# Antibody Fv variants against a bacterial FAD-binding domain

## The starting interface

The starting design was an antibody Fv modelled against a bacterial FAD-binding FR-type domain-containing protein. All structures and binding effects were predicted by computation, and none was measured.

Target: MSSAAAAGNPWANPYLIQSATIVEKIREAEDIDTYRLRFVDEQVRRSYRFAAGQFNMVYLFGVGEVAISIVSDPDEPESLDHTIRVVGRVTKAIADLKPGDVLGIRGPFPERSSAQARGTLHEGF

Starting design: VH: QVQLVQSGAEVKKPGASVKVSCKASGYTFTKRTINWVRQATGQGLEWMGWISPKRGITGYAQKFQGRVTMTRNTSISTAYMELSSLRSEDTAVYYCARGYGDSGDSGFGYWGQGTTVTVSS VL: QSVLTQPPSVSAAPGQKVTISCSGSSSNIGEYEVSWYQQLPGTAPKLLIYDDNKRPSGIPDRFSGSKSGTSATLGITGLQTGDEADYYCGTYDDSNITEPVFGGGTKLTVL

Binder residues carry the prefix H: (heavy) or L: (light), and unprefixed residues belong to the target. Numbering is sequential along each chain.

The heavy chain lay along the target's R27–T34 stretch. H:K31, H:S52 and H:K54 hydrogen-bonded to its backbone, H:T33 and H:W50 rested against I32, and H:R55 paired with E28. In the light chain, L:Y32 and L:Y92 met V87, and L:E33 formed a salt bridge with K92.

## CDR-H2 and CDR-L3

H:R55K was predicted to weaken binding, and the starting design remained the incumbent. The arginine had formed a salt bridge with E28 and a hydrogen bond to T34, despite the nearby positive charge of R36. The lysine variant could not be placed reliably. Lysine keeps the charge, so arginine's reach and broad hydrogen-bonding group probably mattered.

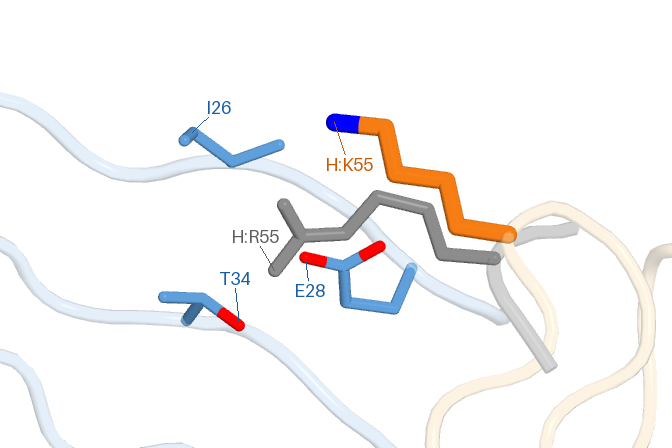
H:R55K near I26, E28 and T34, with the old side chain in gray, the new one in orange and target residues in blue. Dashes in these pictures mark polar contacts in a single prediction; the discussion ignores those that don't recur across predictions.

L:T98I was predicted to strengthen binding greatly and became the incumbent. Threonine had only grazed E123. In a shifted pose, isoleucine nestled against V66 and V87, and its backbone hydrogen-bonded to that of A67. A nonpolar side chain suits these valines and may have helped seat the loop for backbone pairing.

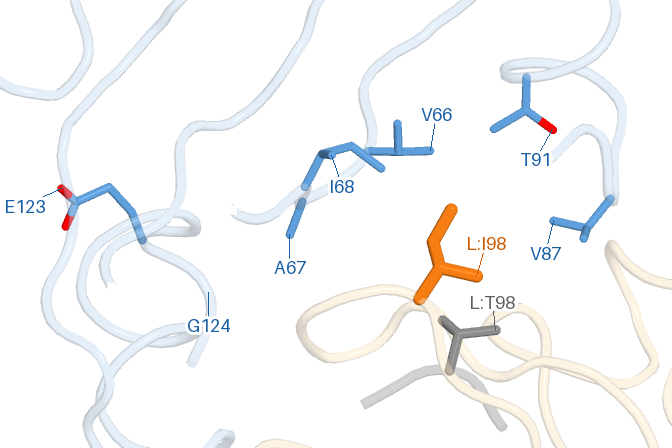
L:T98I with V66, A67, V87 and E123.

L:S95M ranked level with the incumbent and was not retained. Serine had brushed S114, and methionine made only glancing contact with S114, A115 and R118. New contacts elsewhere, including a salt bridge from H:D105 to R85, brought no evident benefit.

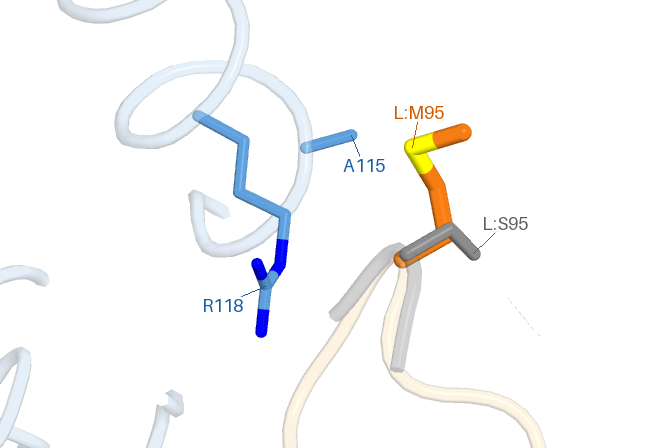
L:S95M beside A115 and R118.

L:Y92N left predicted binding essentially unchanged and was set aside. Tyrosine had leaned on R85 and V87. Asparagine kept the V87 contact and hydrogen-bonded to R85, while H:T33 lost its own bond to that arginine, suggesting an even exchange.

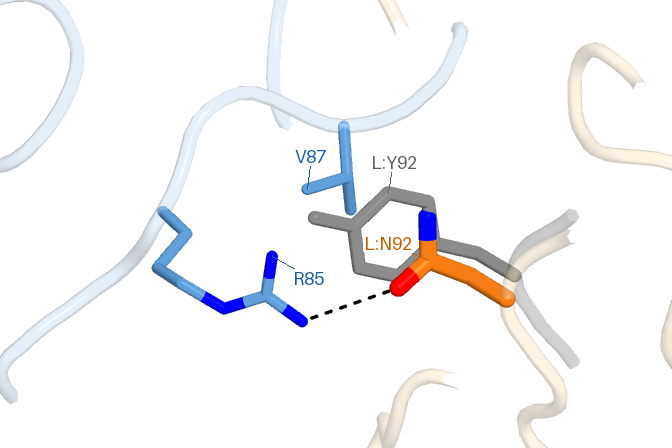
L:Y92N beside R85 and V87.

## The heavy-chain loops and the R85 region

H:T30H made no appreciable difference to the ranking and was dropped. Both side chains merely skimmed E28, consistent with a peripheral position. A hydrogen bond appeared between H:Q62 and the R112 backbone without apparent effect.

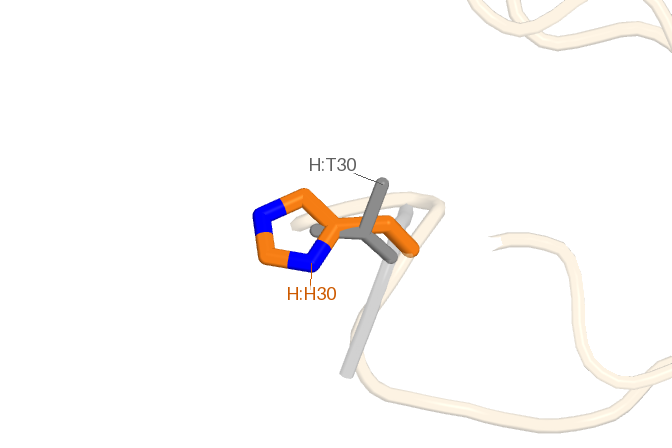
H:T30H, with no target residue close enough to be drawn.

Together, H:W50I, H:I57T and L:Y92K were predicted to destabilize the complex severely, so the incumbent stood. H:W50 had covered I32 and T83, H:I57 had met E28 and T83, and L:Y92 had contacted R85 and V87. No dependable pose emerged for the variant. Smaller heavy-chain side chains may have sacrificed packing, and lysine may have repelled R85, but their effects were not separated.

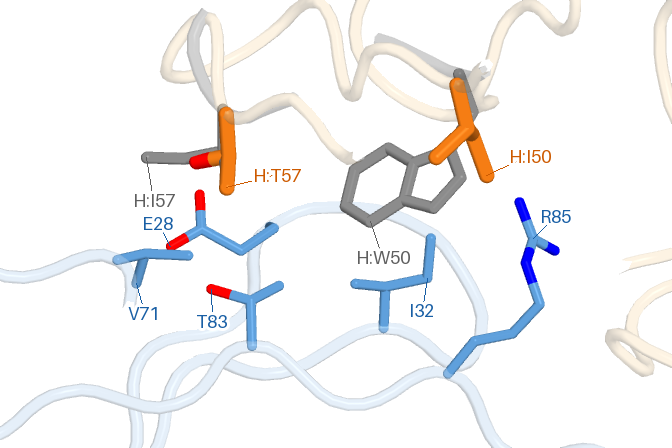
H:I57T and H:W50I laid onto the incumbent's pose, near E28, I32, V71 and T83.

## CDR-L3 along F55 and V87

The combination of L:Y92H, L:N96L and L:I97V ranked about the same as the incumbent and was not adopted. Histidine held on to V87 but lost tyrosine's contact with R85. L:L96 made a backbone hydrogen bond to S114 in place of asparagine's packing, and valine met F55 as isoleucine had. H:D105 also reached V87. Largely preserved nonpolar contacts may explain the tolerance.

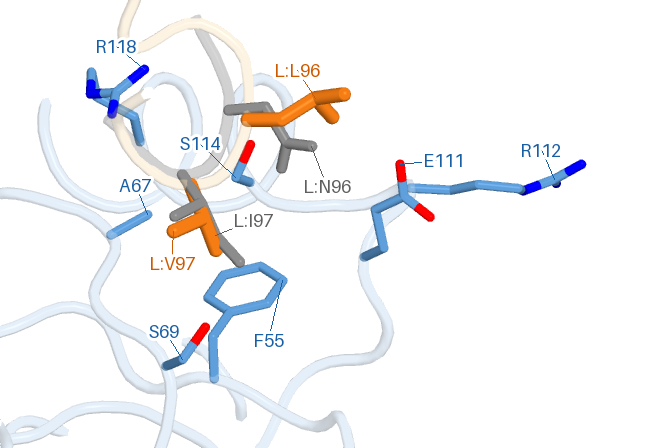
L:N96L and L:I97V near F55, A67, R112 and S114.

On its own, L:N96L was predicted to have no real effect on binding, and asparagine stayed. Either residue lay against S114, a small polar partner that presumably offered leucine little nonpolar surface.

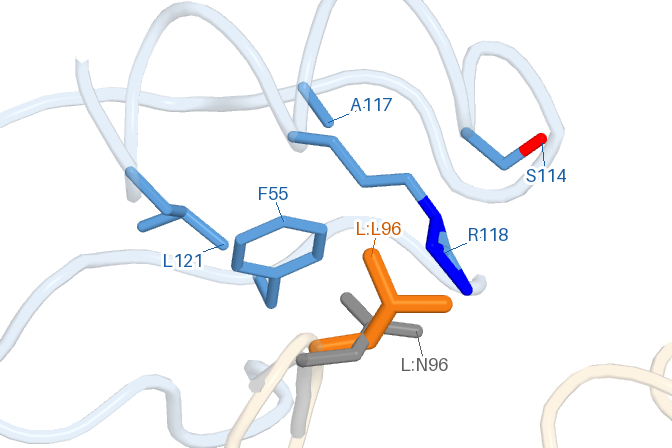
L:N96L near F55, S114 and R118.

A variant carrying H:G104Y, L:E33Q and L:I97H was predicted to impair binding and was discarded. H:Y104 gained contact with V86 and K92 but gave up glycine's backbone hydrogen bond to D31. Neutral L:Q33 lost the K92 salt bridge and only grazed V87. L:H97 sat against A67, whereas isoleucine had engaged F55. Any of these losses could have outweighed the new packing.

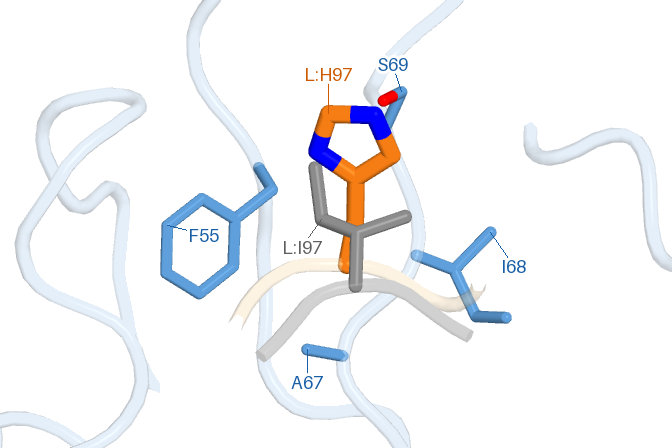
L:I97H among F55, A67, I68 and S69.

## The acidic stretch at E28 and E30

With H:K31R, predicted binding held steady, and the mutation was not kept. The backbone hydrogen bond to E30 persisted, and arginine added a salt bridge to the same residue. Ion pairs open to water often contribute little, which may have applied here.

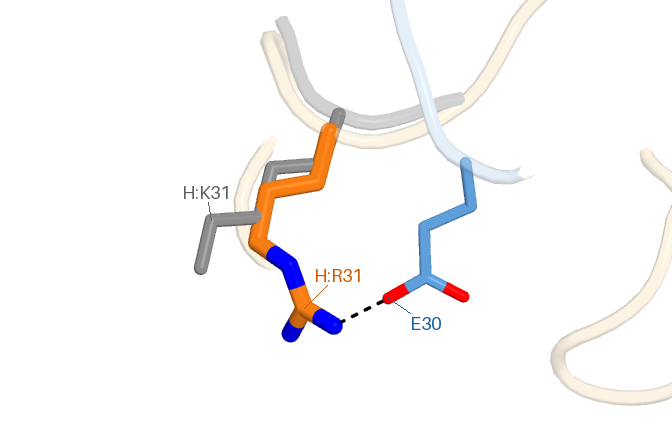
H:K31R beside E30.

H:R55T ranked far worse, leaving the incumbent in place. Arginine had lain against I26 and paired with E28, whereas the threonine variant had no trustworthy placement. Threonine is short and uncharged. Taken with the lysine result, this suggested that the site depended on both arginine's charge and its shape.

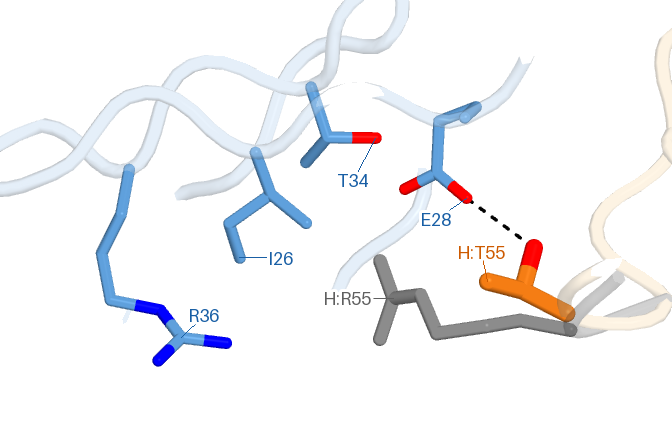
H:R55T near I26, E28, T34 and R36.

H:S52T was predicted to boost binding and joined L:T98I in the incumbent. Serine had hydrogen-bonded to the E28 backbone, while threonine instead fitted against E28 and I32. Its extra methyl group probably filled enough space to repay the lost bond.

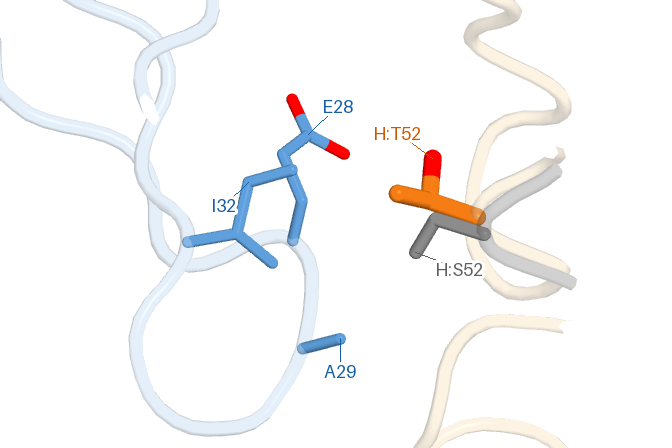
H:S52T beside E28, A29 and I32.

## Across both chains, from I32 to R112

H:R32P, H:I57L and L:E33Q were jointly predicted to diminish binding and were not carried forward. Proline gave up arginine's contact with E30 and scarcely reached A29. Leucine met E28 instead of V71 and T83, and glutamine made no lasting contact in place of the K92 salt bridge. H:W50 also lost I32, although H:Q62 gained R112. L:E33Q had now appeared in two poorer variants, but never alone, so its share remained uncertain.

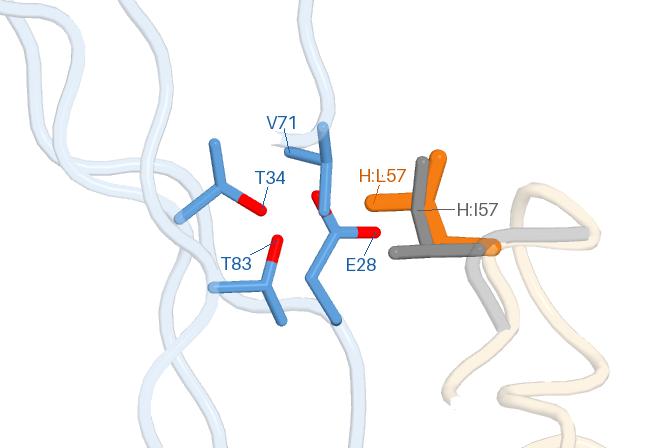
H:I57L near E28, T34, V71 and T83.

The set H:T33E, L:Y92D and L:N96F was predicted to stabilize the complex, and all three mutations entered the incumbent. H:E33 stayed against I32 but lost threonine's hydrogen bond to R85. L:D92 formed a salt bridge with R85 while retaining V87. L:F96 settled against F55 and R112, where asparagine had only brushed A67, S113 and R118. Elsewhere, H:Q62 gained contact with R112, and L:E33 lost its salt bridge to K92. Charge pairing and aromatic packing were both plausible contributors, but no variant isolated either.

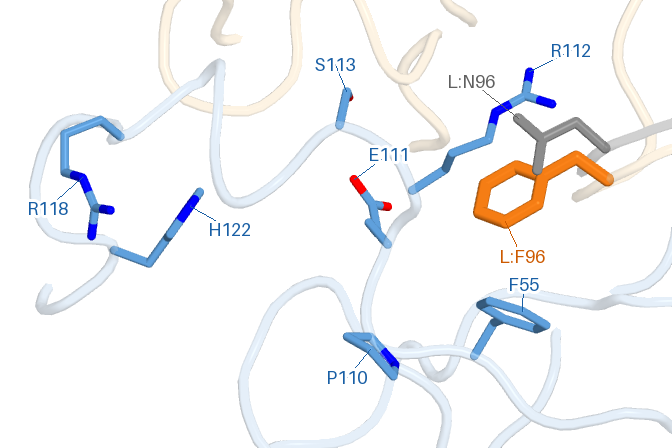
L:N96F near F55, R112, S113 and R118.

Combining H:D105R, L:F96D and L:I98F was predicted to weaken binding, and the incumbent was kept. Neither H:D105 nor H:R105 contacted the target consistently. L:D96 lost the ring's packing with F55 and R112, only skimming F55 and A67. L:F98 preserved isoleucine's contacts and added I68 and T91, yet H:Q65 parted from E111 and L:D92 from V87. Placing a charge beside F55 may have been costly, though the other mutations could also have contributed.

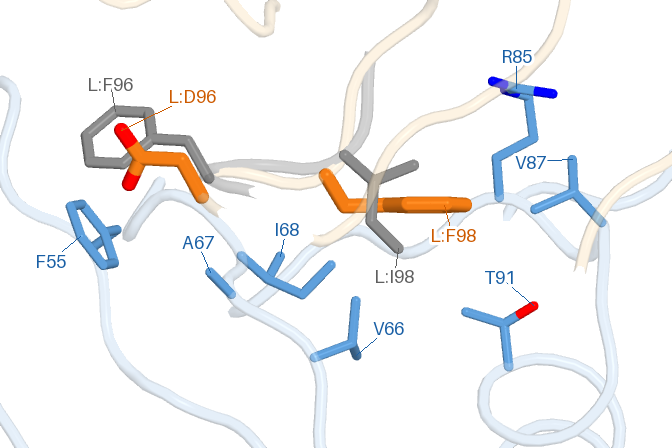
L:I98F and L:F96D near F55, V66, A67, I68, V87 and T91.

## The whole interface

The best design carried H:T33E, H:S52T, L:Y92D, L:N96F and L:T98I. It ranked far better than the start, and its interface was predicted with confidence.

Final design: VH: QVQLVQSGAEVKKPGASVKVSCKASGYTFTKREINWVRQATGQGLEWMGWITPKRGITGYAQKFQGRVTMTRNTSISTAYMELSSLRSEDTAVYYCARGYGDSGDSGFGYWGQGTTVTVSS VL: QSVLTQPPSVSAAPGQKVTISCSGSSSNIGEYEVSWYQQLPGTAPKLLIYDDNKRPSGIPDRFSGSKSGTSATLGITGLQTGDEADYYCGTDDDSFIIEPVFGGGTKLTVL

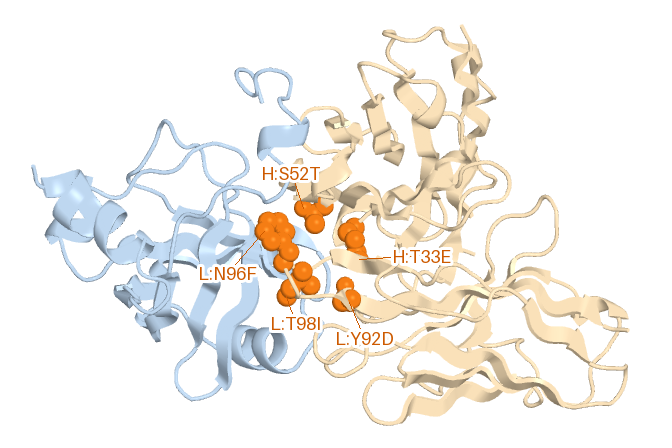
The final complex, with the target in pale blue, the binder in pale orange and side chains that differ from the start as orange spheres.

On the light chain, the predictions favored a nonpolar stretch in CDR-L3. The clearest case was isoleucine at L:98, against V66 and V87 with its backbone paired to A67. Phenylalanine at L:96 and an aliphatic residue at L:97 suited F55, and aspartate at L:92 complemented R85, although these preferences came from combined mutations. Neutral polar residues were also tolerated at L:92.

On the heavy chain, the predictions favored arginine at H:55 facing E28, and threonine at H:52 against E28 and I32. H:W50 and H:I57 supplied packing around T83, while H:K31 and H:K54 held the target backbone.

The predictions argued most directly against lysine or threonine at H:55. Less certainly, they disfavored a positive charge at L:92, aspartate at L:96, histidine at L:97 and replacement of H:W50 or H:I57. Changes at H:30, H:31 and L:95 offered no predicted gain, even when they added a salt bridge.